# A nanobody against a DUF771 domain protein

The surface covered by this nanobody was mostly loop, with some helix along its edge, and mixed aromatic and aliphatic side chains with charged ones. It belonged to a DUF771 domain-containing protein from Staphylococcaceae, and the sequence used may be just one domain of that protein.

Target: MSEKTWWGMNDLIAHTGKGRKWLKENVLEVPRYKQEIQEFSHYAENNNDRYVFVGSKMKKFLEDNFSRIMNNK

Starting nanobody: QVQLQESGGGLVQAGGSLRLSCAASGTFYRVYFKGWYRQAPGKERELVAGIFSKGNTIYADSVKGRFTISRDNAKNTVYLQMNSLKPEDTAVYYCAVLATLSASEPDPSLYWGQGTQVTVSS

Residues are numbered sequentially along each chain, not by an antibody scheme. The structures and binding effects described here were all computed, and none was measured. At each step, a script made one or two changes to the best design so far.

## 1. D107→Q

The binder's D107, in CDR3, formed a salt bridge with target R50. Replacing it with glutamine was expected to hurt. Q107 only grazed target N10 and R50, and binder Y32 traded its hydrogen bonds to target D49 and the R50 backbone for a different one to R50. Giving up the charge pair probably mattered in this setting, and the aspartate stayed.

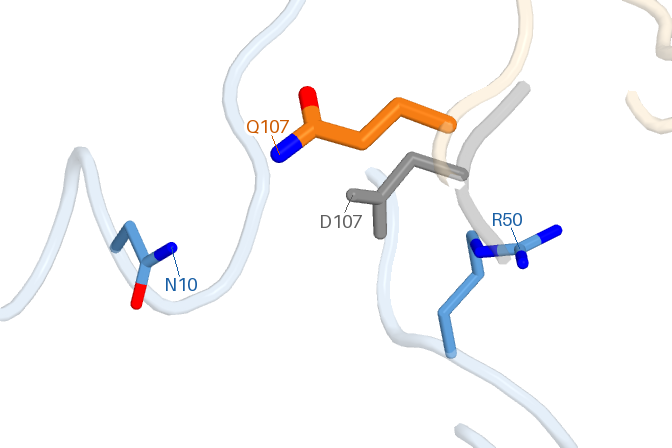
D107→Q beside target N10 and R50, with the old side chain gray, the new one orange and target residues blue. Only one of the repeated predictions is pictured each time, with dashes for its possible hydrogen bonds; the description keeps to bonds found in a majority of the models.

## 2. R30→Y

In CDR1, R30 paired with the target's D49. Tyrosine here brought a predicted loss and was dropped. The ring hardly reached target H42, and the bridge from binder D107 to target R50 disappeared too. A neutral ring was presumably a poor substitute for a long cation facing an acid.

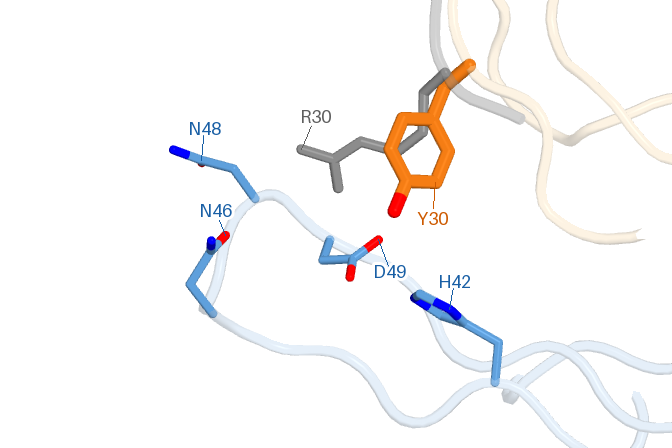
R30→Y near target H42, N46, N48 and D49.

## 3. N56→Q

N56, in CDR2, hydrogen-bonded to the backbone of target Q38. With glutamine, the modelled interaction was essentially unchanged. The longer amide kept that bond and also reached the backbone of target S41, so either length seemed acceptable. Asparagine was retained.

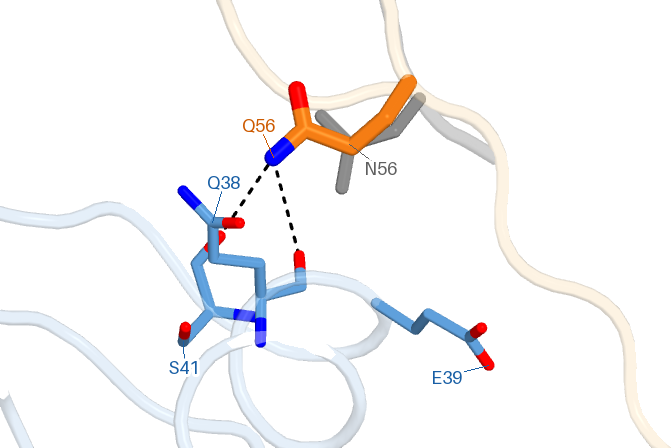
N56→Q with target Q38, E39 and S41.

## 4. F52→H + P108→D

F52, in CDR2, lay against target W6, F40 and S41, while P108, in CDR3, just brushed target R50 and V52. The pair of changes was predicted to destabilize the complex severely and was discarded. No reliable binding arrangement emerged. Both put polar groups near hydrophobic surface, but their effects could not be separated.

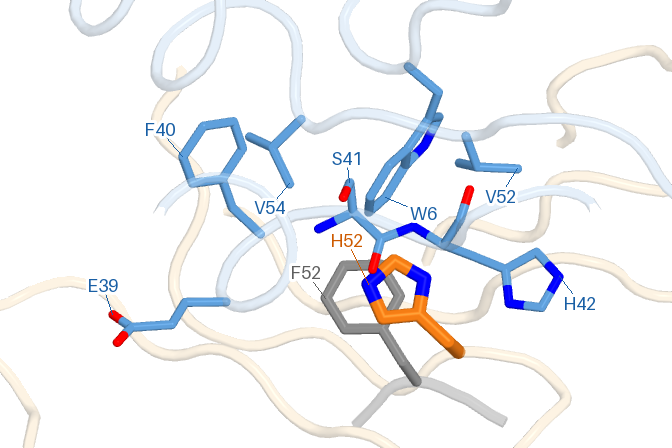
F52→H among target W6, F40, S41, H42, V52 and V54.

## 5. R30→P + N56→R

This step altered both the arginine paired with target D49 and the asparagine bonded to the target's Q38 backbone. The result was a large predicted loss, so neither change was kept. The binder could not be placed with confidence. Proline removes a charge and constrains the loop, and arginine is much bulkier than asparagine; either could have been responsible.

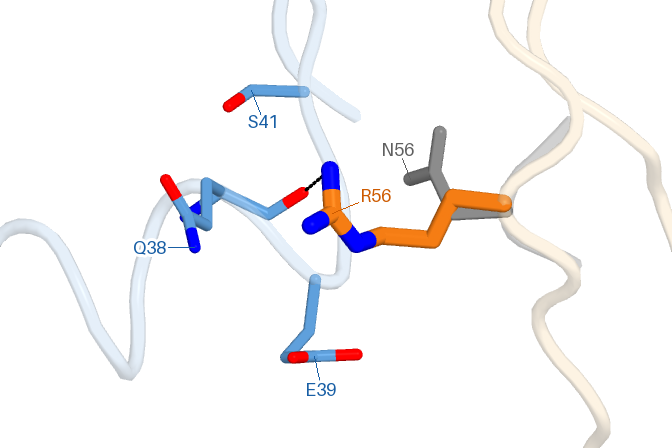
N56→R beside target Q38, E39 and S41.

## 6. R30→E + T57→S

Binder R30 bridged to target D49, whereas T57, in CDR2, had only slight contact with target E39. The modelled interaction got weaker, and the starting design remained in place. E30 found no stable partner, S57 stayed marginal, and binder D107 lost its bridge to target R50. Repulsion between E30 and target D49 was a plausible cause, though the serine was never tested alone.

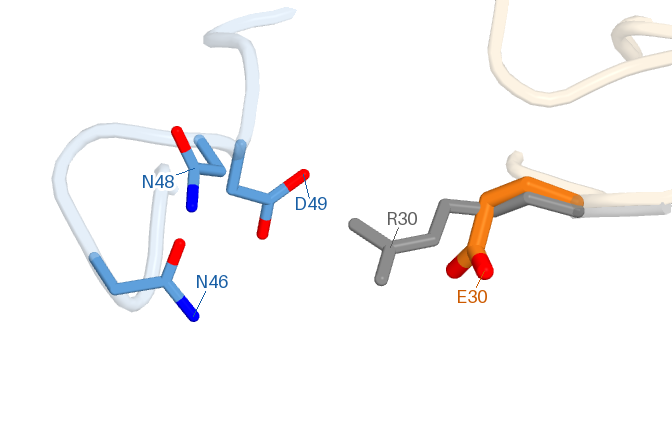
R30→E near target N46, N48 and D49.

## 7. Y32→M

Y32, in CDR1, rested against target H42, R50 and V52 and hydrogen-bonded to D49 and the R50 backbone. Methionine made no appreciable difference to predicted binding and was not adopted. It kept the packing with H42 and V52, while binder L110 lost touch with target T5 and W6 and binder N56 gained a bond to the target's E39 backbone. Filling the space may have mattered more than the tyrosine's hydrogen bonds.

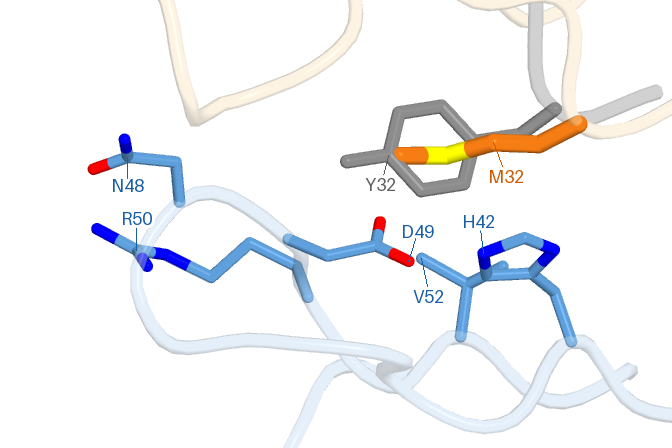
Y32→M with target H42, N48, D49, R50 and V52.

## 8. P108→E

The binder's P108 made only glancing contact with target R50 and V52. Glutamate was predicted to diminish binding sharply and was rejected. Yet it formed a salt bridge with R50 and leaned on V52, while binder Y32 lost its bonds to target D49 and the R50 backbone. These contacts did not fully explain the result, though burying a carboxylate beside valine may have cost more than the bridge repaid.

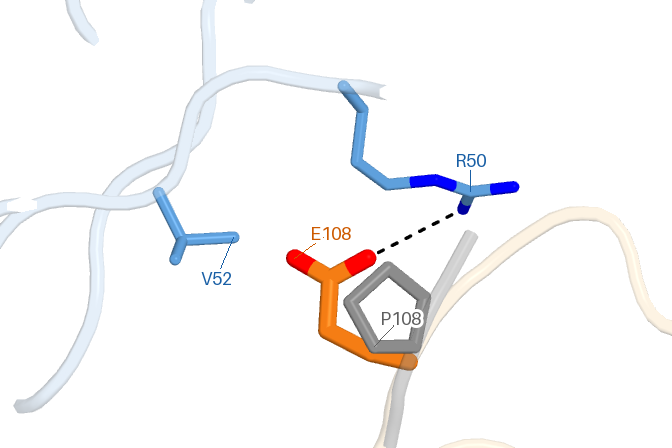
P108→E next to target R50 and V52.

## 9. R30→W

Here tryptophan replaced the binder arginine that paired with target D49. It was expected to hurt badly, and R30 stayed. No trustworthy model of the complex was obtained. Every replacement tried at this position had removed the positive charge, which suggested that the charge mattered, and the bulky indole may have added a steric problem.

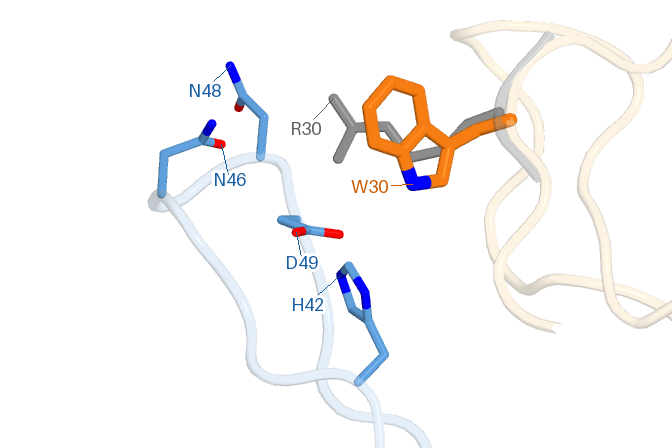
R30→W near target H42, N46, N48 and D49.

## 10. K54→Q

K54, in CDR2, lay along target E45 and formed a salt bridge with it. Glutamine gave a predicted gain, and this became the best design so far. Q54 hydrogen-bonded to E45 and to the backbone of target Y43, and settled against target H42. Binder R30 picked up contacts with H42 and E45, although binder D107 lost its bridge to target R50. The amide, able both to donate and to accept hydrogen bonds, probably suited this loop better than a charged tip.

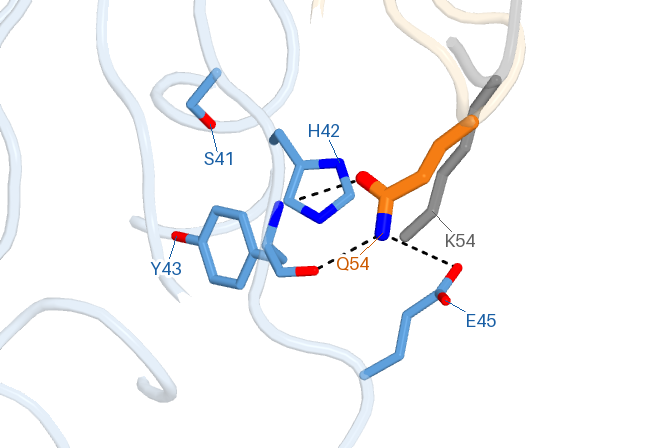
K54→Q with target S41, H42, Y43 and E45.

## 11. T100→L + P108→F

In the updated design, CDR3's T100 scarcely met target R50, while P108 sat against it. Together the changes were predicted to stabilize the complex, and both were carried forward. L100 now lay against R50, and F108 reached across target W6, G8 and V52. Burying more nonpolar surface was the likely benefit, consistent with the poor showing of acids at position 108, but neither change could be credited alone.

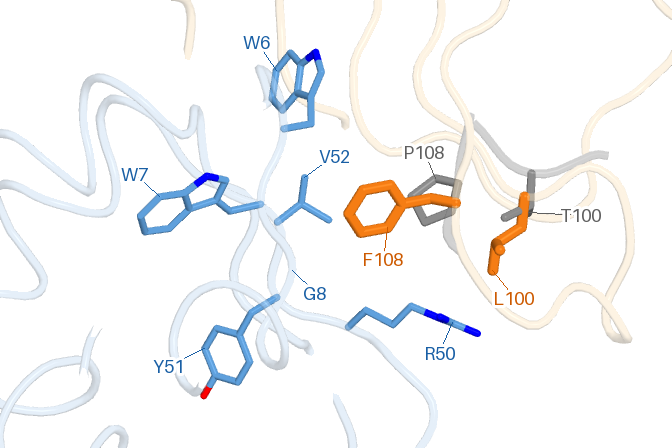
T100→L + P108→F with target W6, G8, R50 and V52.

## 12. F33→L

F33, in CDR1, was in contact with target W6. With leucine the modelled interaction got stronger, and the change was kept. L33 still touched W6, and binder L47 and I58 now joined it there. The smaller side chain may have let the tryptophan nestle more closely among its neighbours.

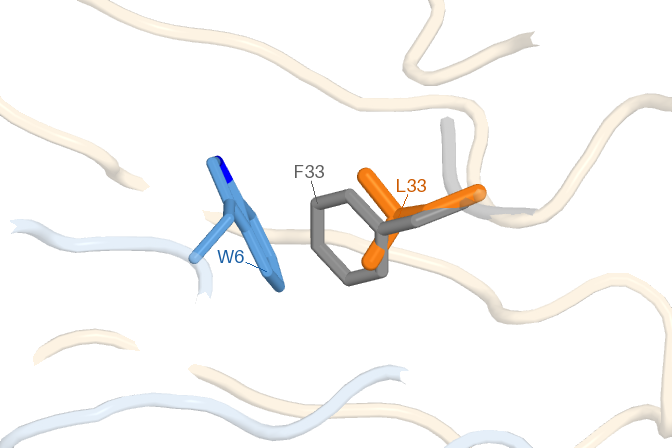
F33→L against target W6.

## 13. F52→Q

By now the binder's F52 touched target W6, F40, S41 and H42. Exchanging it for glutamine produced a large predicted loss and was not pursued. Q52 held no lasting contact, and binder L47 and Q54 came away from target W6 and H42, respectively. A flexible polar chain apparently could not replace a ring among these aromatics.

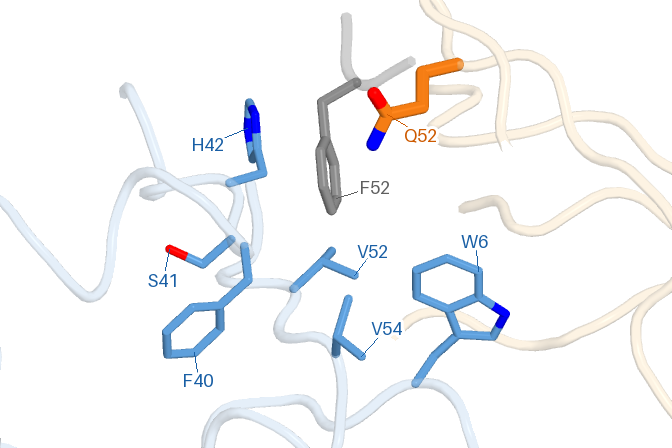
F52→Q among target W6, F40, S41 and H42.

## 14. F52→L

Leucine was tried in place of the same ring, which spanned target W6, F40, S41 and H42. This was predicted to destabilize the complex strongly, so phenylalanine remained. Of those partners L52 kept only S41, and binder N56 lost its bond to the S41 backbone. Hydrophobicity alone seemed insufficient; the site probably needed the reach and flat face of phenylalanine.

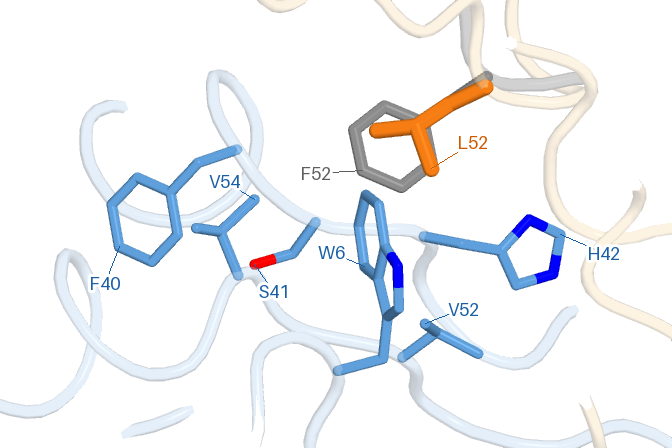
F52→L among target W6, F40, S41 and H42.

## 15. L110→G

L110, in CDR3, pressed against target W6. Cutting it back to glycine was predicted to diminish binding greatly, and leucine was retained. G110 was left almost out of contact. Binder L47, F52 and I58 also lost W6, although framework Y37 moved against it. The leucine likely helped hold the tryptophan where the other residues could reach it.

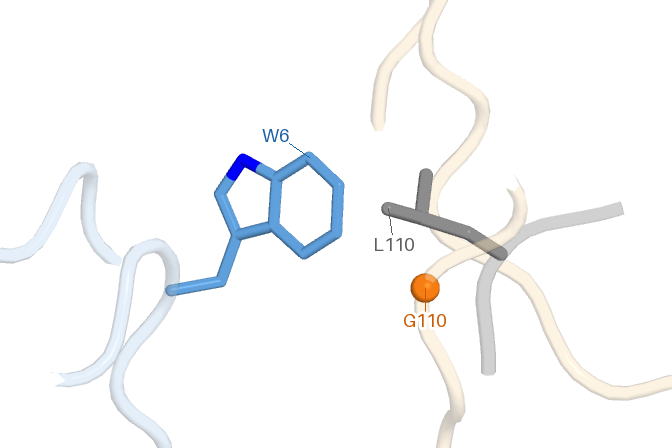
L110→G beside target W6.

## 16. N56→D

The binder's N56 now hydrogen-bonded to the backbone of target Q38 and S41. With aspartate, the modelled interaction got much weaker, and the change was discarded. D56 merely skimmed target Q38 and E39, and binder Q54 lost its hold on target H42, Y43 and E45. Unlike asparagine or glutamine, a carboxylate cannot donate to backbone carbonyls, and E39 may also have repelled it.

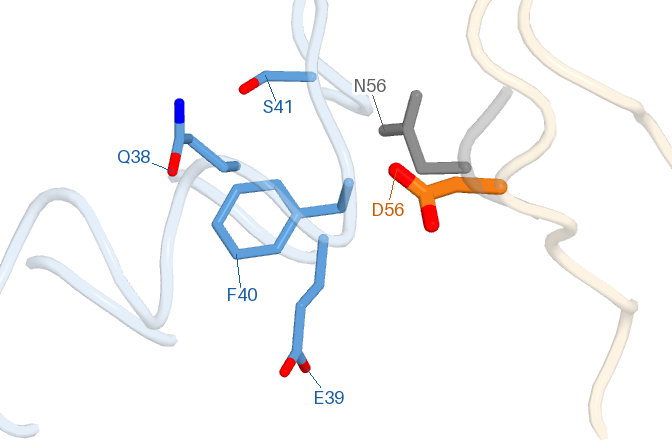
N56→D with target Q38, E39, F40 and S41.

## 17. L98→P + L110→S

Both of these CDR3 leucines lay against target W6. Replacing them was expected to hurt considerably, and both were kept as they were. P98 touched W6 and target V52, and S110 hydrogen-bonded to W6, but binder Y37 lost its own bond to the tryptophan and binder L47 drew away. Thinner hydrophobic cover over W6 would fit the glycine result, although proline could also have distorted the loop.

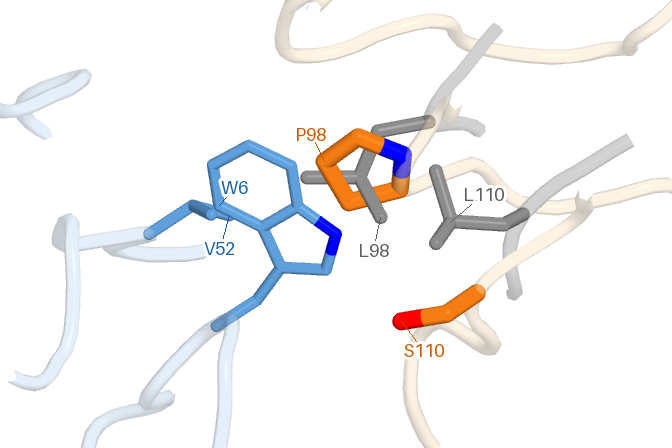
L98→P + L110→S with target W6 and V52.

## 18. Y32→F + L98→Y

Binder Y32 contacted target H42, R50 and V52 and bonded to D49, while binder L98 touched target W6. A large predicted loss followed, and the pair was rejected. F32 retained only H42 and V52. Y98 met W6 and V52, but binder F108 lost W6. Since methionine had earlier been tolerated at position 32, crowding by Y98 was a reasonable suspicion, though untested on its own.

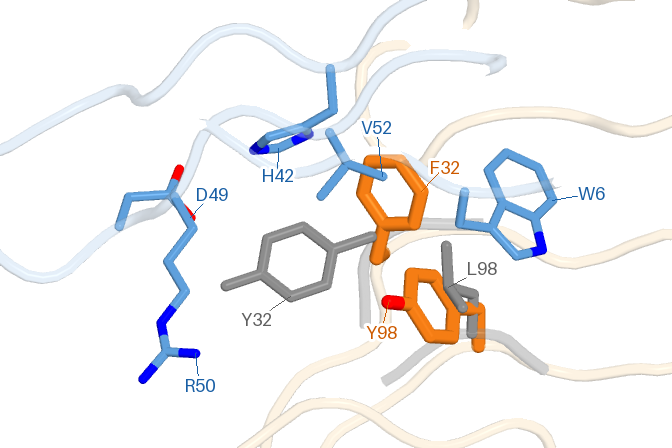
Y32→F + L98→Y with target W6, H42, D49, R50 and V52.

## What this target wants

The best design overall came from step 12 and carried F33→L + K54→Q + T100→L + P108→F. It was predicted to bind far better than the start, with a confidently modelled interface.

Final nanobody: QVQLQESGGGLVQAGGSLRLSCAASGTFYRVYLKGWYRQAPGKERELVAGIFSQGNTIYADSVKGRFTISRDNAKNTVYLQMNSLKPEDTAVYYCAVLALLSASEPDFSLYWGQGTQVTVSS

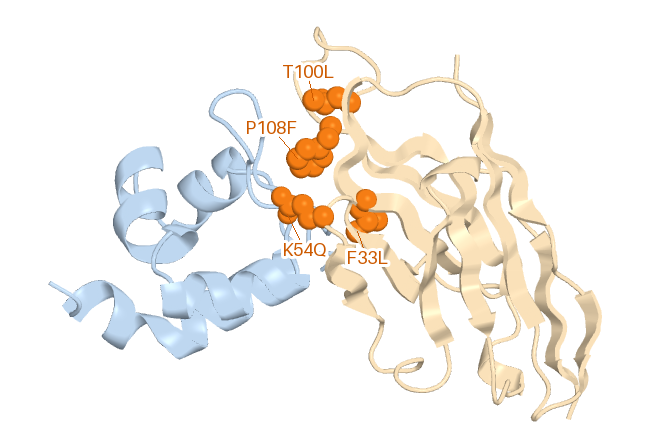
The final complex, with the target pale blue, the binder pale orange and the side chains that differ from the start as orange spheres.

The predictions favored a close-fitting hydrophobic enclosure for target W6, built from binder L33, L47, F52, I58, L98, F108 and L110, with a hydrogen bond from Y37. Within it they favored phenylalanine at 52, leucine at 110 and leucine over phenylalanine at 33. F108 and L100, the latter against target R50, were favored as a pair.

Around the rim, the models preferred arginine at binder position 30 facing target D49, glutamine at 54 against target H42, Y43 and E45, and a neutral amide at 56 for the target backbone. Tyrosine or methionine served at 32. They disfavored acids at 56 and 108, aromatics at 30, and smaller or polar replacements at 52 and 110. A salt bridge was no guarantee: one appeared in a large predicted loss at position 108, and one was given up in a predicted gain at position 54.